User: The target is a CipC-like antibiotic response protein: MGHDQSKQAHEAIYGDQPPHESSWTHELIGGAAGFAAMKAYEDHVRSTGQQVSHPLMKEMLAGFAAAEVDKLFETKGLDFLDREEAKRQAVQQAHAIAEEKYGPGGTFNG
The starting binder is a nanobody: QVQLVESGGGLVQAGGSLRLSCAASGSIFNIYAMGWYRQAPGKERELVAAIFSSGRTKYADSVKGRFTISRDNAKNTVYLQMNSLKPEDTAVYYCNFVLRLGDGFLARFEHYWGKGTPVTVSS

In silico complex, binder last:
């Protein structure tokens, strides 16, 4: 799933008229949380001014993605979903977006 | 169309056991999850147990160690074995099947619900 598709997933969940949460799939959550993780990572880099190595960026993206999924599961009626599967997809999507946006081995420079 | 029929509810004394069954009929395909919810009067419906297509299970904290969910995929049937029942388990129990429609991020889940089977646990 590319950057634009993940942005659309993010807008669907966090926008004005989200579909009822009972219909949400792991892929929708994964795209939305993956995009949110990329934005959280970029905000972190902007706020700290720190240079982030490519391996550290990937770890941070995974952490932000997993945390976003946890927030969704704690605040939404998602009892029917597999939380670990949603996390795996969110991490995968965050990494895919970063690869597309920053290039192989690249990071966000602010 | 999918129709769900629950059975096995009733009146039981505290400490007793019941086994609920739920059979699905109709156009059954791409089952993601099967599960049981319950609703006591004046309360929100809550998840009791789920079994996923992967074989993983999930339980409410209040029933762990006492309830066991299982399935028979050949019969499209899900079971809930309820042991060491307490008056707090009194509720209407609803069967739930979740089917996956479509692929990728365009996919959506569709939920089917039974009519419910009452369980009363007397002290």
């Amino acid at each position: 799933m590319g950057h634009d598709q993940s942005k659309q997933a993010h807008e669907a969940i966090y926008g004005d008229q989200p579909p009822h949460e009972s219909s949400w799939t792991h892929e929708l959550i994964g795209g939305a949380a993956g995009f949110a993780a990329m934005k959280a990572y970029e905000d972190h880099v902007r706020s700290t001014g720190q240079q982030v190595s490519h391996p550290l960026m990937k770890e941070m993206l995974a952490g932000f993605a997993a945390a976003e999924v946890d927030k969704l599961f704690e605040t939404k009626g998602l009892d029917f979903l597999d939380r670990e599967e949603a996390k795996r997809q969110a991490v995968q999507q965050a990494h895919a977006i970063a690869e597309e946006k920053y290039g192989p081995g690249g990071t966000f420079n602010g | 169309q999918v129709q769900l029929v629950e059975s096995g509810g009733g009146l039981v004394q505290a400490g007793g056991s019941l086994r609920l069954s739920c059979a699905a009929s109709g156009s059954i395909f791409n089952i993601y999850a099967m599960g049981w919810y319950r609703q006591a009067p004046g309360k929100e419906r809550e998840l009791v147990a789920a079994i996923f297509s992967s074989g993983r299970t999930k339980y409410a904290d209040s029933v762990k160690g006492r309830f066991t969910i299982s399935r028979d995929n050949a019969k499209n049937t899900v079971y809930l074995q309820m042991n060491s029942l307490k008056p707090e388990d009194t509720a209407v129990y609803y069967c739930n099947f979740v089917l996956r429609l479509g692929d990728g991020f365009l996919a959506r889940f569709e939920h089917y619900w039974g009519k419910g089977t009452p369980v009363t646990v007397s002290s």
Where does it sit?

Reply: Mainly against two stretches of the target, Ser22 to Leu28 and Asp79 to Asp82. Numbering is sequential along each chain, with no antibody scheme. All structures and binding changes here are computed, not measured.

User: What is the expected affinity change for Y32F/A33G?

Reply: A predicted decrease from the template, our best design so far. In the binder's CDR1, Tyr32 hydrogen-bonds to target His26, and Ala33 grazes target Phe80. Losing the hydroxyl or loosening the backbone could matter, but the candidate cannot be placed reliably.

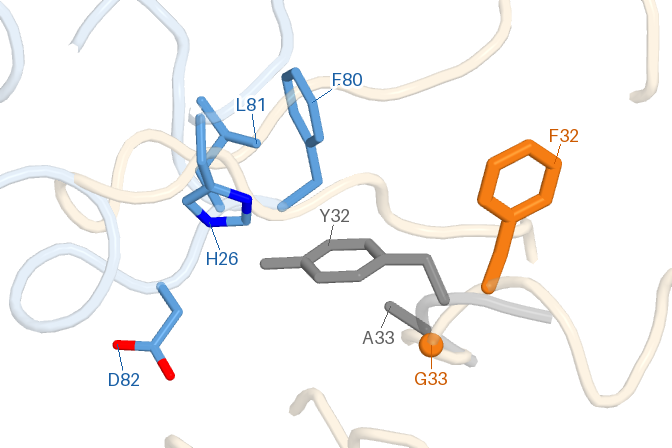
Y32F/A33G overlaid on the template's pose, with old side chains gray, new ones orange, and target His26, Phe80 and Leu81 blue. In every panel, a dashed line is a polar contact in that particular model; some don't hold up in repeat predictions, and the text doesn't count them.

User: What happens to binding with R100K/G104N/F109W?

Reply: Predicted binding weakens. In CDR3, Arg100 forms a salt bridge with target Glu27, Gly104 brushes that glutamate, and Phe109 nestles between both target stretches. The new arrangement is uncertain, and no replacement can be singled out.

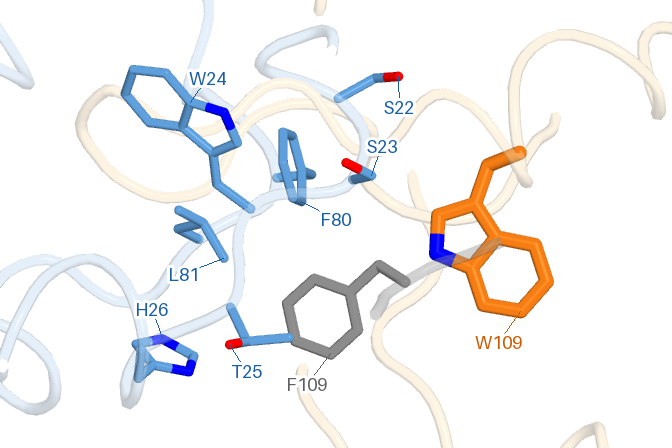
F109W overlaid on the template's pose, near target Trp24, Phe80 and Leu81.

User: Does R56W/F105R/F109M hurt binding?

Reply: Yes, it is predicted to. The binder gives up Arg56's salt bridge to target Asp82 and two contacting rings, including Phe105 against target Gln5 and Glu27. What replaces those contacts is unresolved.

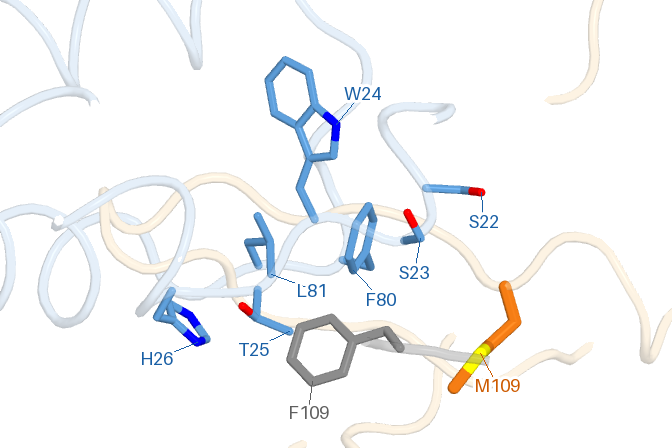
F109M overlaid on the template's pose, near target Trp24 and Phe80.

User: Gain, loss or no change from G104N/H111Y?

Reply: A predicted loss. Binder His111 touches target Phe80 and hydrogen-bonds to the target's Ser22 backbone. Tyrosine may fit poorly, or the loop may need glycine's flexibility; there is no dependable structure to decide.

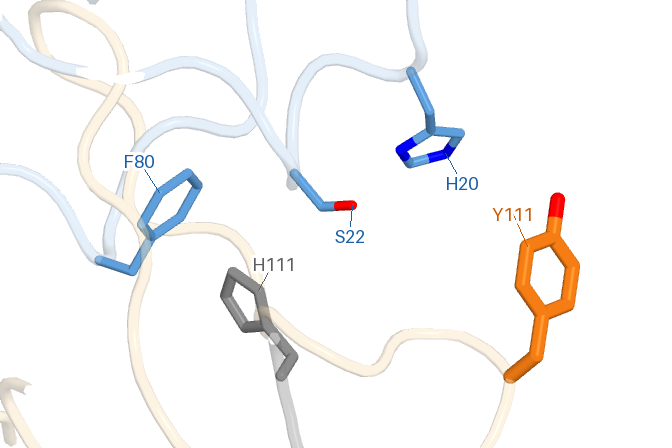
H111Y overlaid on the template's pose, near target Ser22 and Phe80.

User: How is affinity expected to change with Y32F/R56V?

Reply: It falls in the prediction. The candidate's placement is unclear, but neither new side chain can keep the polar links to target His26 and Asp82, a plausible cost.

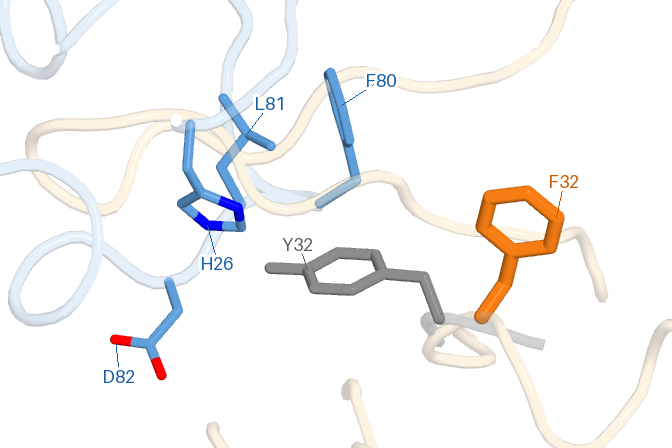
Y32F overlaid on the template's pose, near target His26 and Leu81.

User: What happens if we go with R100A/F109W?

Reply: Modelled binding gets weaker, with no trustworthy pose. Alanine cannot bridge to target Glu27. Both candidates carrying Trp109 so far also replace binder Arg100, so tryptophan's own effect is unknown.

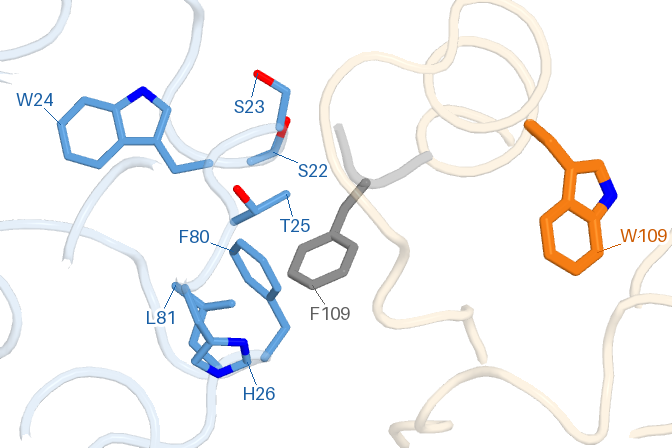
F109W overlaid on the template's pose, near target Ser23, Trp24 and Thr25.

User: Does A33V/F52L/R56Y hurt binding?

Reply: Yes, computed binding drops. Binder Phe52 rests against target Phe80, with Ala33 nearby. Removing that ring along with Arg56's charge may be responsible, though the new contacts are undetermined.

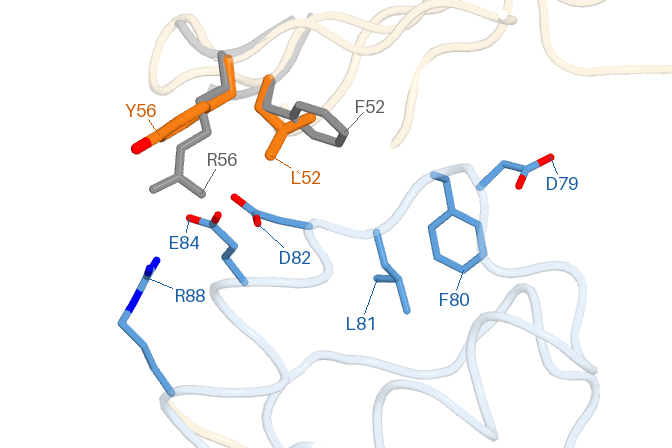
F52L/R56Y overlaid on the template's pose, near target Phe80 and Asp82.

User: Gain, loss or no change from F52Y/F109Y?

Reply: Essentially no predicted change. Binder Tyr52 meets target Leu81 instead of Phe80, while Tyr109 keeps the old contacts and adds a hydrogen bond to target His26. Binder Ala107 loses its backbone bond to target Thr25, perhaps offsetting that. The starting design remains the template.

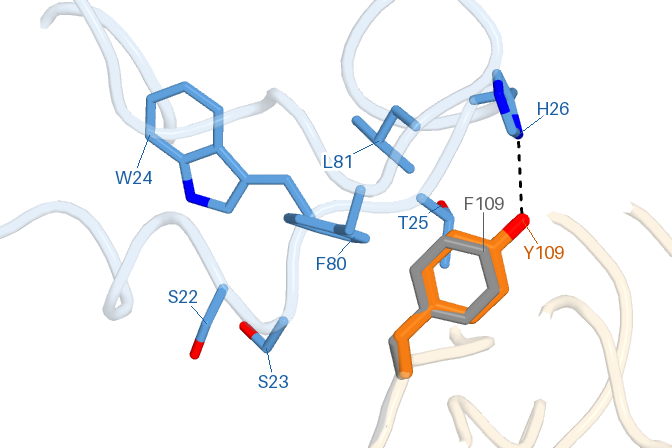
F109Y among target Trp24, His26 and Phe80.

User: What is the expected affinity change for G104R/F105I?

Reply: A computed decrease. Binder Gly104 lies near target Glu27, where arginine might seem attractive. Lost flexibility or the loss of Phe105's broad ring could outweigh that, but no reliable geometry emerges.

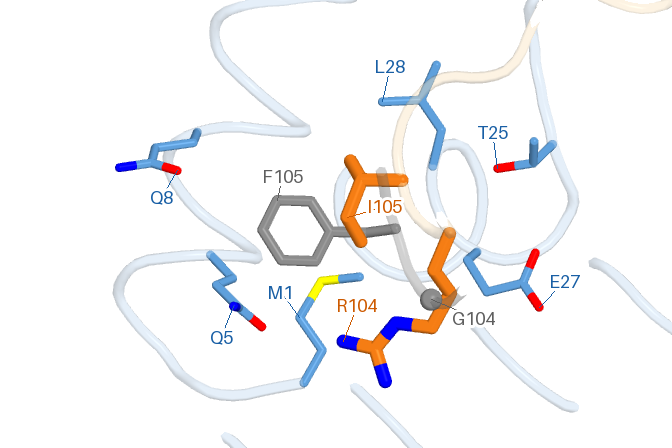
G104R/F105I near target Gln5 and Glu27.

User: What happens to binding with Y32H/A33R/F105W?

Reply: It is predicted to improve, and this candidate becomes the template. Binder position 32 trades its hydrogen bond to target His26 for one to the Phe80 backbone. Arg33 leans on target Phe80 and bonds to the Asp79 backbone, bringing positive charge to an acidic stretch. The larger Trp105 spreads across target Met1, Gln5, Gln8 and Ala9.

Elsewhere, binder Tyr37 gains a hydrogen bond to target Asp79 as Leu47 loses contact there, and Ala107's bond to target Thr25 disappears. The credit cannot be divided among the replacements.

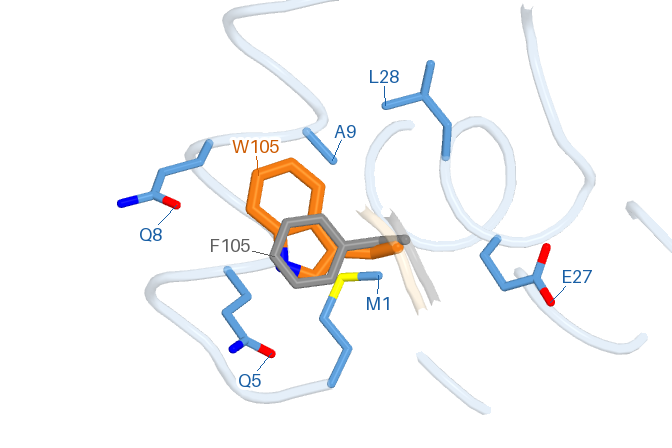
F105W beside target Met1, Gln5, Gln8 and Ala9.

User: Does R100L/R108Y hurt binding?

Reply: Yes, severely in the prediction, leaving the pose uncertain. Binder Arg108 only skims target Ser23 and Thr25, so losing Arg100's charge beside target Glu27 seems the likelier cause.

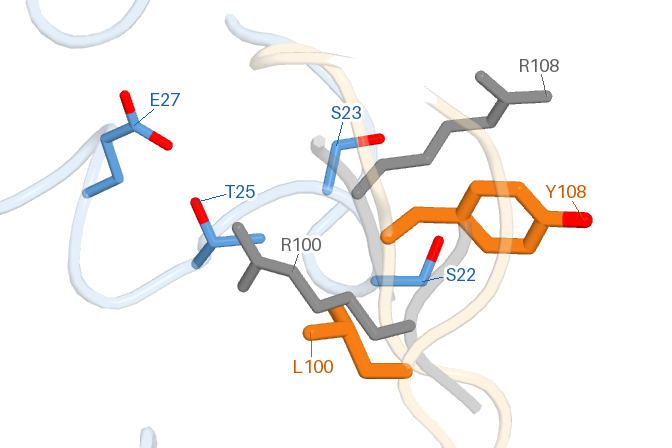
R100L/R108Y near target Ser23, Thr25 and Glu27.

User: Gain, loss or no change from W105I/H111F?

Reply: A large predicted loss, without a dependable placement. Isoleucine probably cannot match tryptophan's coverage of the target's N-terminal region, and phenylalanine cannot make histidine's hydrogen bond to target Ser22.

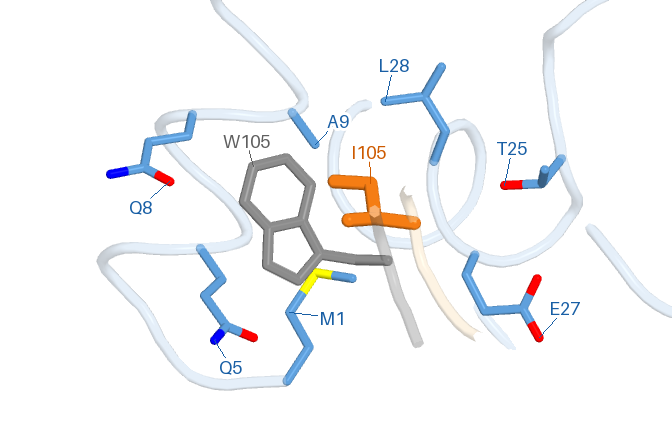
W105I near target Met1, Gln5, Gln8 and Ala9.

User: What affinity change is expected from H32F/A107L?

Reply: A large modelled decrease. Phenylalanine cannot hydrogen-bond to the target's Phe80 backbone, and leucine may crowd the spot where binder Ala107 grazes target Thr25. Both explanations are tentative, since the complex is poorly defined.

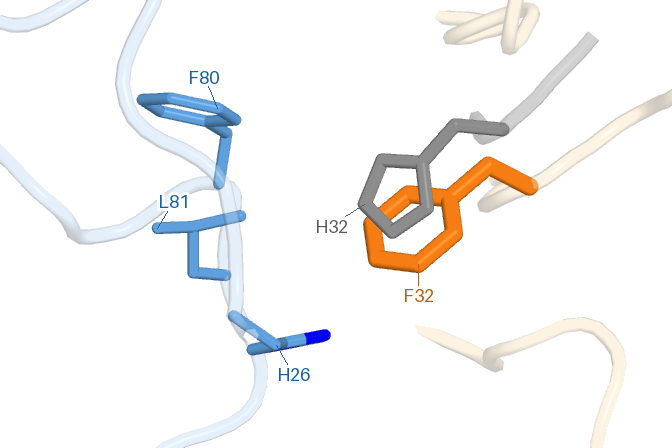
H32F near target His26, Phe80 and Leu81.

User: What happens if we go with F52L/F109W?

Reply: Predicted binding improves greatly, making this the template. Binder Phe52 had only a glancing contact with target Phe80, whereas Leu52 lies against target Asp82. Trp109 keeps most of phenylalanine's packing and exchanges a backbone bond with target Ser23 for a bond to the Trp24 backbone, plausibly through its indole NH.

Binder Ser54 gains a hydrogen bond to target Asp82, and binder Arg56 and Arg100 now touch target Glu84 and Thr25, respectively. The binder loses Arg33's packing and the hydrogen bonds from Tyr37 and His111. Both replacements appeared in weaker candidates earlier, so the accompanying residues seem to matter.

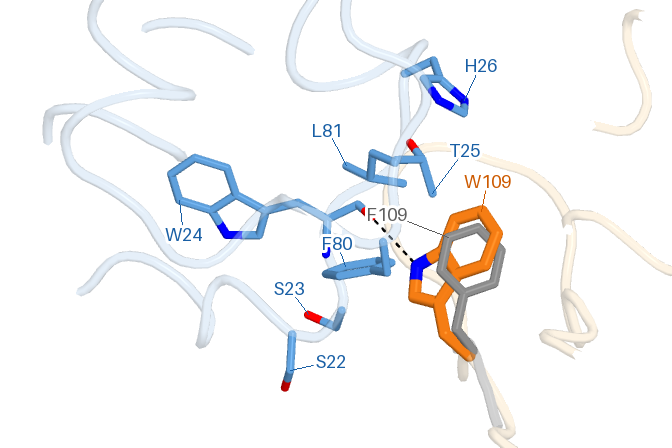
F109W with the old binder overlaid on the new pose, near target Trp24, Phe80 and Leu81.

User: Does L52Y/S53D hurt binding?

Reply: No, it is predicted to help, and both join the template. Binder Tyr52 keeps the contact with target Asp82, adds packing against Leu81 and hydrogen-bonds to that residue's backbone. Neither serine nor aspartate at binder position 53 makes a lasting contact, so tyrosine is the likelier contributor, though it is not tested alone.

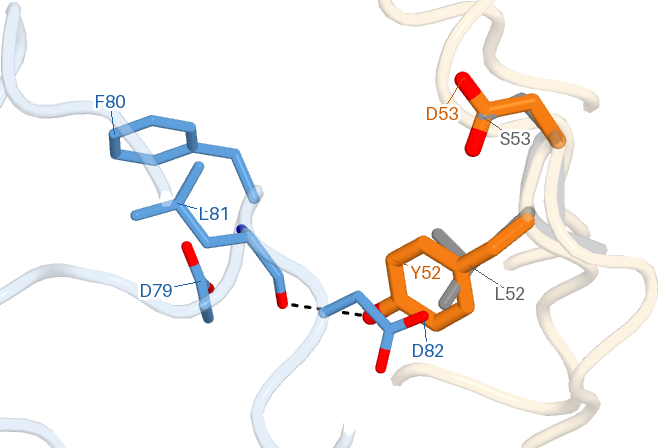
L52Y/S53D near target Leu81 and Asp82.

User: Gain, loss or no change from H32M/Y52L?

Reply: A large computed loss, with no settled pose. Neither new side chain can keep the hydrogen bonds to the target backbone at Phe80 and Leu81. Leu52 served in the previous template, which casts suspicion on Met32, although the leucine now neighbours Asp53.

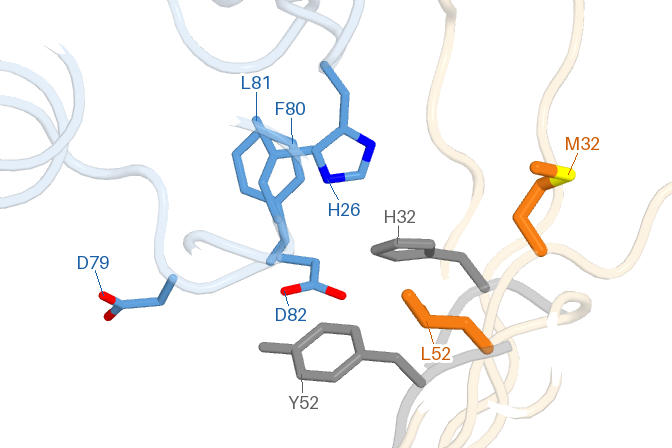
H32M/Y52L near target Phe80, Leu81 and Asp82.

User: What is the expected affinity change for R56M/R100H/A107D?

Reply: A large predicted decrease. The arginines bridging to target Asp82 and Glu27 both go, and binder position 107, whose backbone pairs with target Ser23, turns acidic. A poorer charge match is plausible, though the new contacts cannot be established.

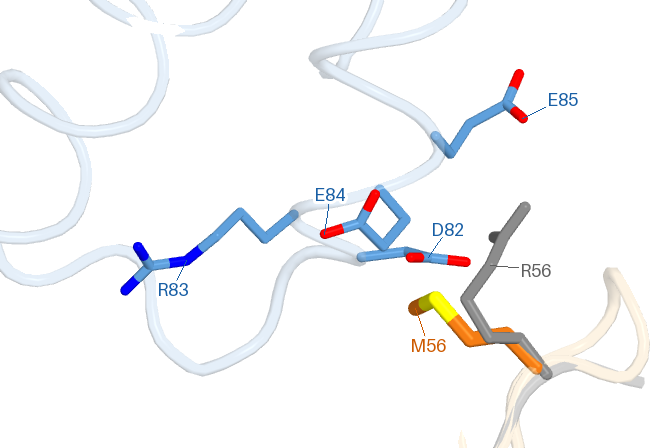
R56M overlaid on the template's pose, near target Asp82, Glu84 and Glu85.

User: Which design is best overall?

Reply: The one carrying Y32H/A33R/F52Y/S53D/F105W/F109W, which has a confidently modelled interface and far better predicted binding than the start.
Its sequence is: QVQLVESGGGLVQAGGSLRLSCAASGSIFNIHRMGWYRQAPGKERELVAAIYDSGRTKYADSVKGRFTISRDNAKNTVYLQMNSLKPEDTAVYYCNFVLRLGDGWLARWEHYWGKGTPVTVSS

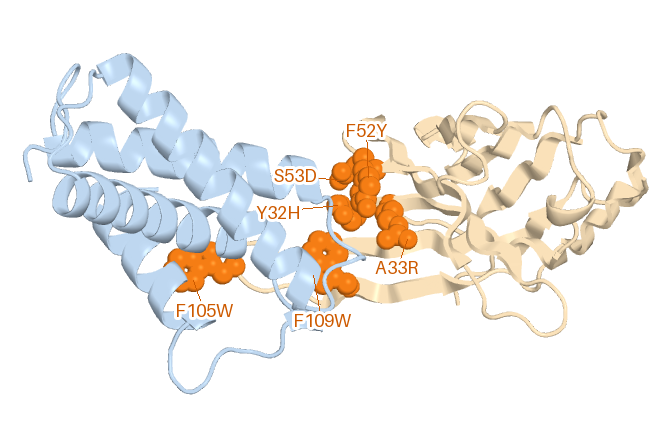
The final complex, with the target pale blue, the binder pale orange and side chains that differ from the start as orange spheres.

User: What does this target want from a binder?

Reply: The predictions favor arginines at binder positions 56 and 100, paired with target Asp82 and Glu27. They also favor side chains that hydrogen-bond along the target's loop: Arg33, His32 and Tyr52 to the backbones of target Asp79, Phe80 and Leu81, and Ser54 to target Asp82.

In CDR3 they favor broad aromatic rings, with Trp105 reaching the target's N-terminal region and Trp109 spanning both main stretches. The binder's backbone at Gly104, Trp105 and Ala107 bonds to target Thr25 and Ser23, while binder Leu106 covers target Pro19, Ser23 and Trp24.

They argue against removing those salt-bridging arginines, putting a nonpolar residue at 32, giving up the ring at 105, or enlarging 104, 107 or 111. Every candidate combines replacements, so these are preferences inferred from combinations, and a replacement from a weaker candidate can still belong in a better one.